Target, a selenoprotein from Halobacteriales: MRVEIDYCEACGGLGMAIEVRDAVIQDCGEVVEDVDLTPVDDGSFRVFVDGAEVFTTDAEEYDLASVTQTVCQAAK

Starting antibody Fv: VH: EVQLVESGGNLVQPGGSLRLSCEVSGFTLSDNHMSWVRQAPGQGLEWLSIIKKKGKTAYAESVKDRFTISRPDSKNTLYLQMNSLRAEDTGTYFCARPQSEPLGLGLVWGQGTTVTVSS VL: DIQMTQSPSSLSASVGDRVTITCQASQDILYSLNWYQQKPGKAPKLLIYGASNLETGVSSKFSGSGSGTHFTLTISSLQPEDIATYYCQQSAYMPISFGGGTKVEIK

Binder residues carry the prefix H: (heavy) or L: (light), and target residues carry none. Numbering is sequential along each chain. All structures and binding effects here come from computation, not experiment.

The site centers on a loop from E9 to G12 and the helix after it, which bears L14, G15, I18 and E19. Acidic loops around D41 and E60 lie alongside. The heavy chain covers C8 to C11 and meets the acidic loops with lysines, while the light chain lies against the helix. Each round is compared with the reference, the best design so far.

Round 1 combines H:I50T, H:P98R, H:L105I and L:L30T. The original residues rest against C11, A10, E9 and the L14/I18 pair, respectively. The predicted verdict is much worse binding. No reliable pose emerges to show why, though three of the swaps put polar groups where nonpolar side chains sat.

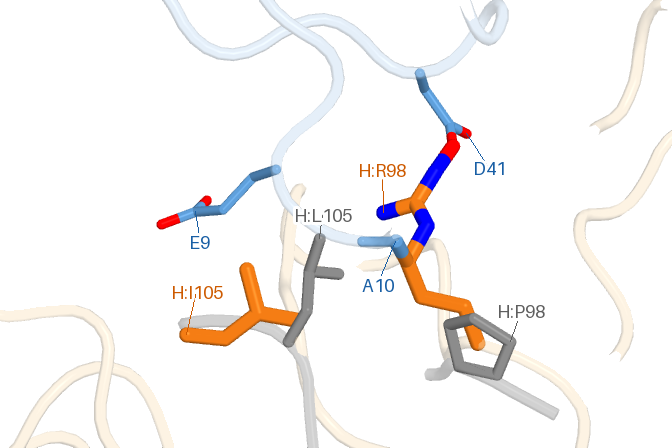
H:P98R and H:L105I near E9, A10 and D41, with old side chains gray, new ones orange and target residues blue. Throughout, dashed lines are the polar contacts of just the one model drawn; the description keeps to bonds found in a majority of the models.

Round 2 tries L:L30I alone, at the leucine touching L14 and I18. The swap is expected to leave affinity about the same, and the reference stays. Isoleucine reaches both partners, suggesting that this hydrophobic patch accepts either branching pattern.

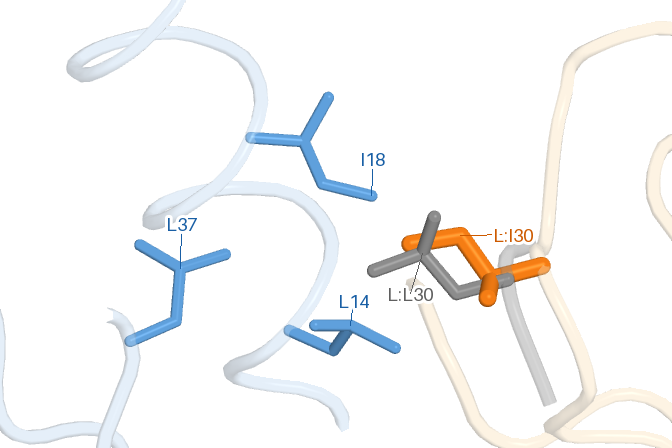
L:L30I beside L14, I18 and L37.

Round 3 pairs H:K52Y with H:K56W. H:K52 lies against C11 and forms a salt bridge with E60, while H:K56 touches D58 and A59. The model says binding likely falls sharply. It cannot place the complex with confidence, but two bulky rings may fit poorly where flexible lysines lay.

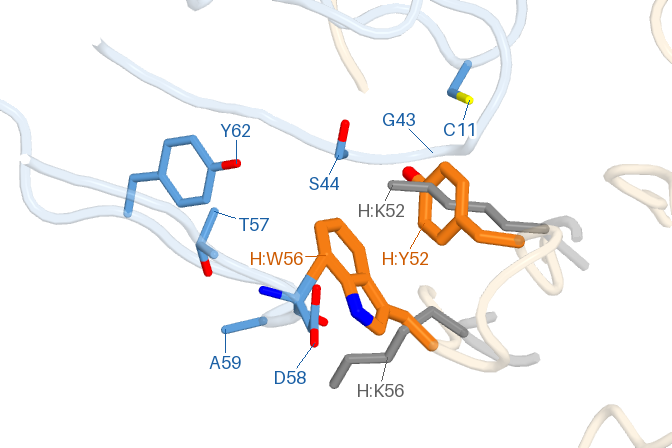
H:K52Y and H:K56W near C11, D58 and A59.

Round 4 introduces H:K53F and H:P98Y. The lysine holds D41 through a salt bridge and a hydrogen bond to its backbone, and the proline touches A10. The predicted grip loosens, and the pose is uncertain. Phenylalanine can make neither polar bond, although the proline swap could also be responsible.

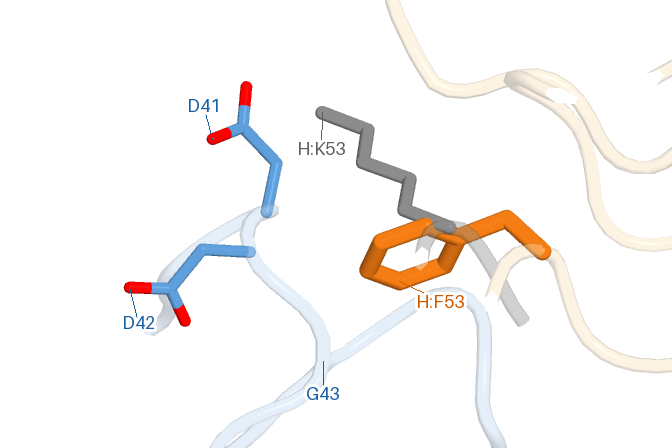
H:K53F near D41, D42 and G43.

Round 5 makes H:L103F and L:S91T. The leucine's backbone hydrogen-bonds to E9, and the serine only grazes E9 and G12. Computed binding holds steady, so neither swap is kept. H:F103 leans on D41 instead of bonding to E9, and L:T91 makes a backbone hydrogen bond with G12. The gains and the loss may cancel.

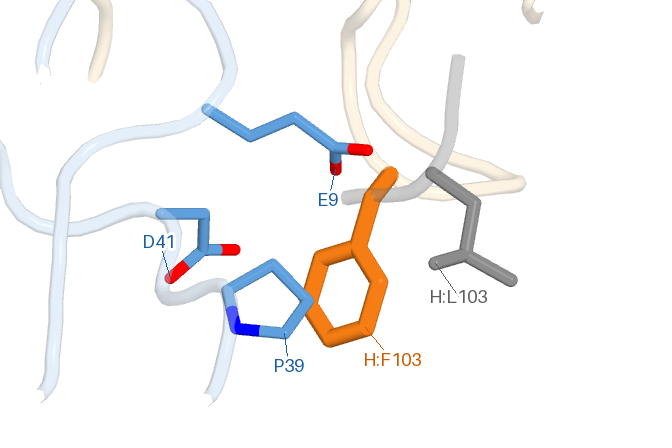
H:L103F near E9, P39 and D41, with the old binder laid onto the new pose.

Round 6 tests L:S32G and L:Y93I. The serine brushes L14, and the tyrosine lies over G15. These swaps severely compromise predicted affinity, leaving no dependable pose. Glycine exposes a flat stretch of helix, which a ring may cover better than a branched side chain does.

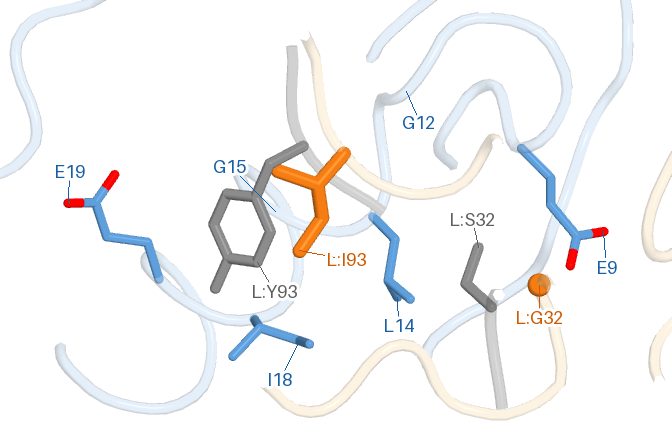
L:Y93I and L:S32G near L14, G15 and I18.

Round 7 joins H:L105V, at a contact with E9, to L:M94L, at a contact with C11 and E60. According to the model, binding likely improves, and this becomes the reference. Both positions keep their partners, while H:V105 adds A10 and L:L94 adds G12. Compact hydrophobic side chains seem to sit closer to this loop, though neither swap is tested alone.

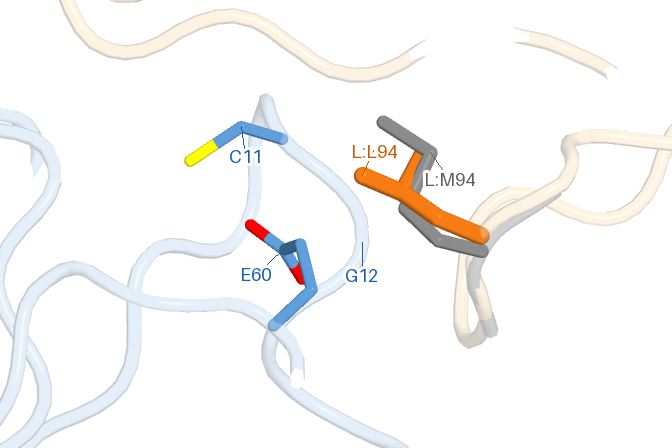
L:M94L beside C11, G12 and E60.

Round 8 brings H:H33Y, H:P98R, L:I29V and L:Y93L. The histidine touches C8, A10 and C11, the proline A10 and the tyrosine G15, while the isoleucine skims L14. The modelled grip becomes far looser. With no trustworthy pose, crowding around A10 and loss of the ring over G15 are only guesses.

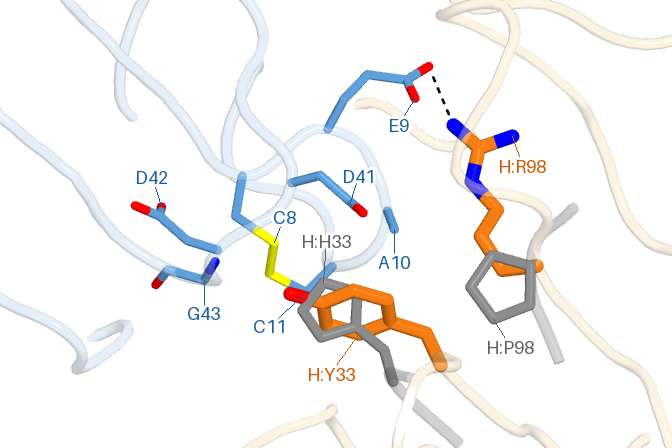
H:H33Y and H:P98R near C8, A10, C11 and D41.

Round 9 applies H:K52M, H:K53G, L:L30K and L:S32T. The lysines pair with E60 and D41, the leucine meets L14 and I18, and the serine is just within reach of L14. Predicted binding is much worse, and the pose is unresolved. Losing the hold on D41 or placing a charge by the hydrophobic patch could each contribute.

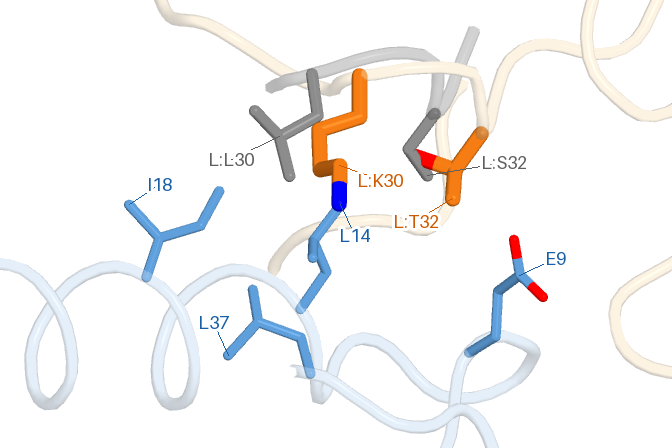
L:L30K and L:S32T near E9, L14 and I18.

Round 10 combines H:H33N, H:S100V, L:Y93R and L:L94Y. H:H33 and L:L94 both touch the loop around C11, L:Y93 covers G15, and H:S100 grazes D41. Computed affinity drops steeply. The model finds no convincing arrangement, so the cause is unclear.

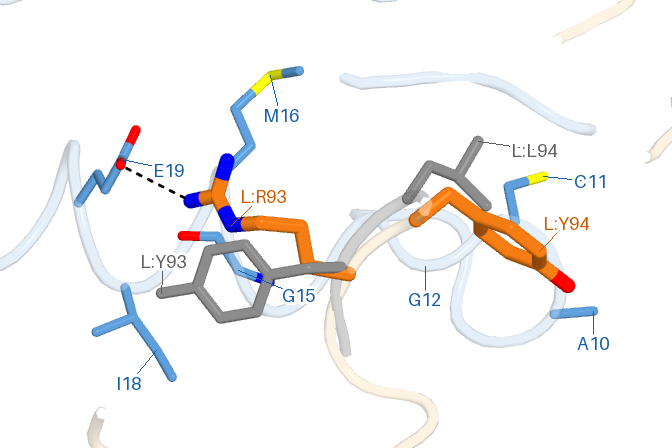
L:Y93R and L:L94Y near C11, G12, G15 and E19.

Round 11 makes the single swap L:Y93W, at the ring over G15. The model suggests that it enhances binding, and it joins the reference. Tryptophan still covers G15 and extends to E19, and the backbone of H:L103 regains its hydrogen bond to E9. The broader ring probably buries more of the helix face.

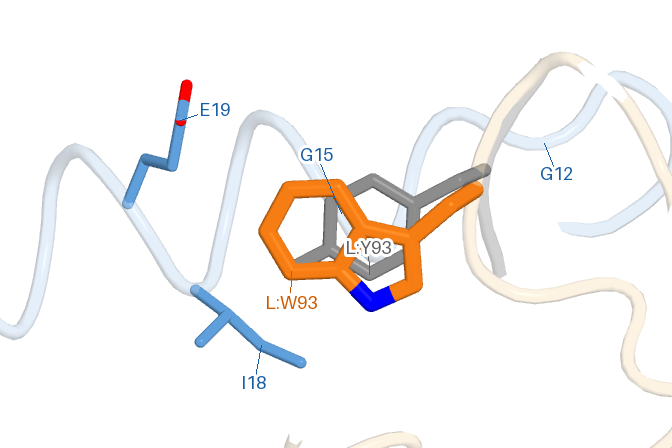
L:Y93W beside G12, G15, I18 and E19.

Round 12 tries H:S100I, H:L103K, L:S32A and L:E55H. The serines lightly touch D41 and L14, respectively, the leucine's backbone bonds to E9, and the glutamate has no lasting contact. The predicted grip tightens, and all four swaps enter the reference.

H:I100 now rests on A10 and D41, and L:Y31 settles against E9. L:A32 still only brushes L14, H:K103 and L:H55 make no stable contact, and some heavy-chain hydrogen bonds to E9 and D41 disappear. The added packing is a plausible cause, but so is a more positive charge facing an acidic target.

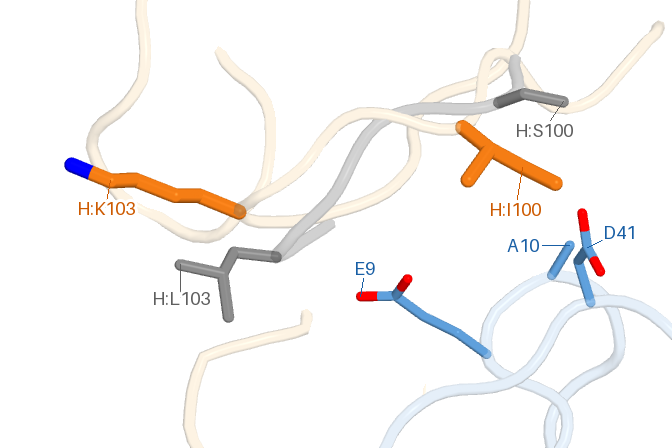
H:S100I and H:L103K near E9, A10 and D41.

Round 13 pairs H:P98I, at the A10 contact, with H:G104D, at a glycine skimming E9. The computed verdict is far weaker binding. H:I98 still touches A10, but H:D104 does not engage the target. L:Y31 loses E9, H:H33 loses A10, and H:K54 comes near the like-charged R46. Replacing both a proline and a glycine may reshape CDR-H3 and shift the whole fit.

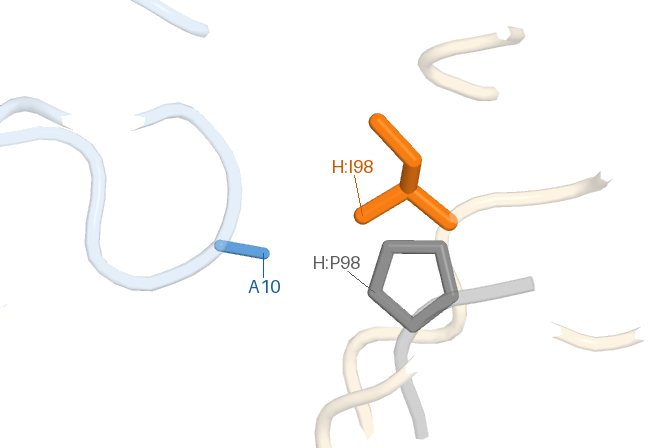
H:P98I beside A10.

Round 14 reverses a charge with H:K52E, at the lysine that touches C11 and pairs with E60. The swap largely spares predicted affinity, and the reference is unchanged. Glutamate keeps the C11 contact, though the salt bridge goes and H:I50 slips off C11. That bridge apparently adds little, as is common for ion pairs exposed to water.

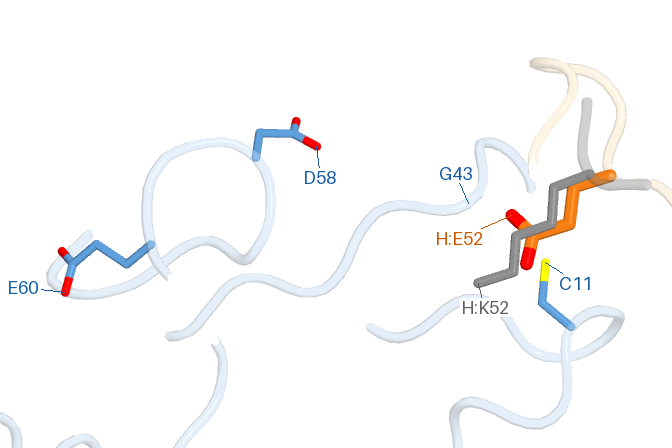
H:K52E near C11, D58 and E60.

Round 15 introduces L:A92G and L:W93R. The alanine touches L14 and makes backbone hydrogen bonds with L14 and G15, while the tryptophan spans G15 and E19. In the model, binding diminishes greatly. L:G92 keeps only the bond to L14, L:R93 touches G15 without pairing with E19, and L:Y31 lets go of Y7 and E9. Together the swaps seem to unseat the light chain.

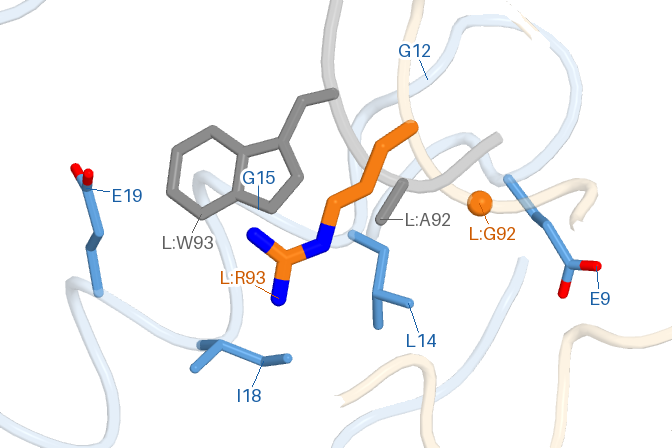
L:A92G and L:W93R near L14, G15 and E19.

Round 16 tests H:P98I, L:L30E, L:W93Y and L:L94Q. The old residues meet A10, L14/I18, G15/E19 and C11/G12/E60, in that order. The expected grip is much looser. H:I98 keeps A10, and L:E30 gains a salt bridge with R21 but loses L14. L:Y93 falls short of E19, L:Q94 keeps only E60, and neighboring contacts also fade. The new ion pair apparently cannot repay so much lost packing.

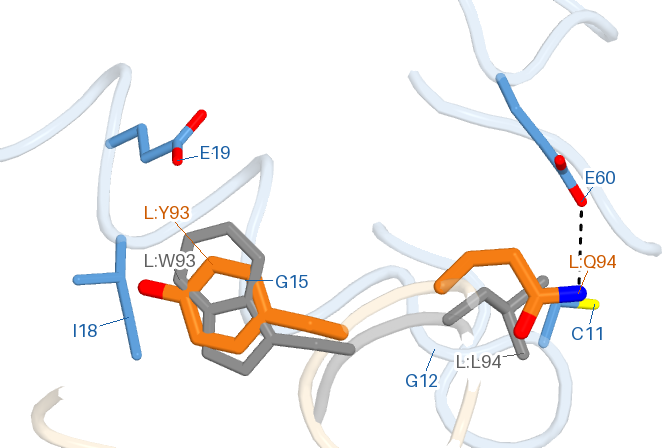
L:W93Y and L:L94Q near C11, G12, G15, E19 and E60.

Round 17 changes CDR-H3 with H:P98V, H:I100L, H:G104Q and H:V105E. The proline touches A10, the isoleucine A10 and D41, and the valine E9 and A10, while the glycine grazes E9. Predicted binding worsens sharply. H:V98 holds A10, but H:L100 and H:E105 lose it, and H:Q104 finds no partner. H:E105 also sits close to E9, so repulsion probably adds to the poorer packing.

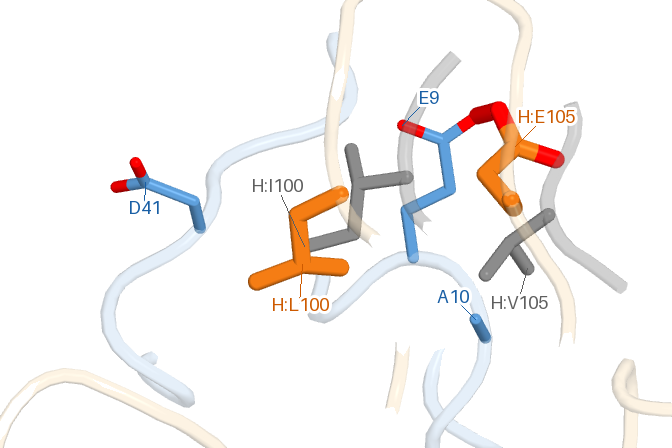
H:V105E and H:I100L near E9, A10 and D41.

Round 18 makes H:P102E, at a proline with no regular target contact. Computed affinity is essentially unaffected, and the swap is not kept. The glutamate also stays clear of the target, which probably explains why its charge is tolerated.

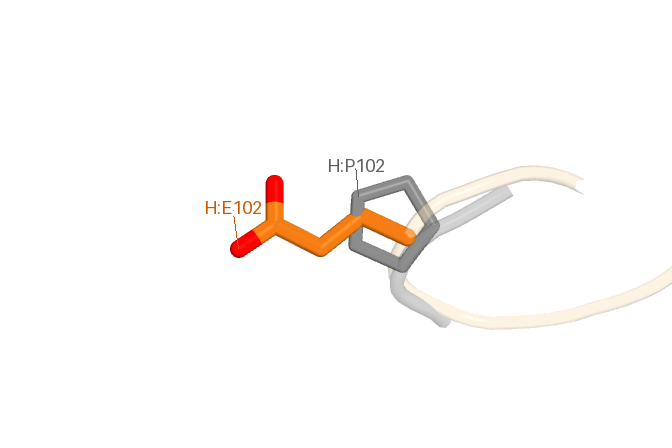
H:P102E, with no target residue close enough to be drawn.

The best design is the reference from round 12, carrying H:S100I, H:L103K, H:L105V, L:S32A, L:E55H, L:Y93W and L:M94L. It is predicted to bind far better than the start, with moderate confidence in the modelled interface.

Its sequence is: VH: EVQLVESGGNLVQPGGSLRLSCEVSGFTLSDNHMSWVRQAPGQGLEWLSIIKKKGKTAYAESVKDRFTISRPDSKNTLYLQMNSLRAEDTGTYFCARPQIEPKGVGLVWGQGTTVTVSS VL: DIQMTQSPSSLSASVGDRVTITCQASQDILYALNWYQQKPGKAPKLLIYGASNLHTGVSSKFSGSGSGTHFTLTISSLQPEDIATYYCQQSAWLPISFGGGTKVEIK

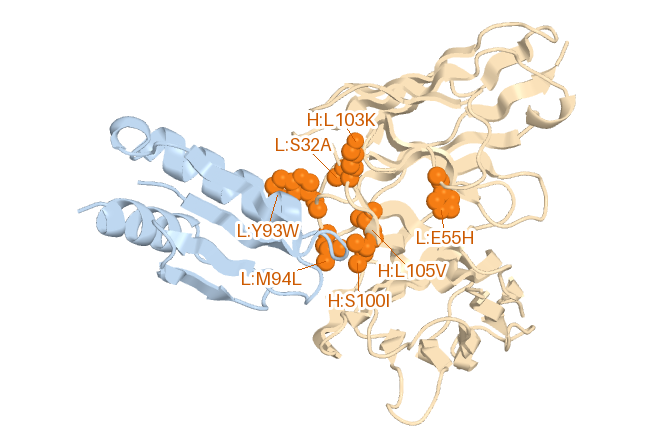
The whole final complex, with the target pale blue, the binder pale orange and side chains that differ from the start as orange spheres.

Against this target, the predictions favor close, largely nonpolar coverage of the E9 to G12 loop and the adjoining helix. The clearest preference is a broad aromatic at L:93, where tryptophan spans G15 and E19. Leucine or isoleucine suits L:30, against L14 and I18. Branched hydrophobic side chains at H:100, H:105 and L:94 fit around the loop, although each arrived with other swaps.

The best model also uses H:H33 against C8 and A10, L:Y31 to hydrogen-bond with Y7 and E9, and the L:A92 backbone to hold the helix. H:K53 and H:K54 pair with D41 and D42, whereas the positive charge at H:52 appears dispensable.

The predictions argue against an acidic side chain beside E9, polar replacements at L:30 or L:94, and bulky rings at H:52 and H:56 together. Every design replacing H:P98 or H:G104 also fared worse. These warnings all come from combined swaps, so they mark risks without proving any one swap responsible.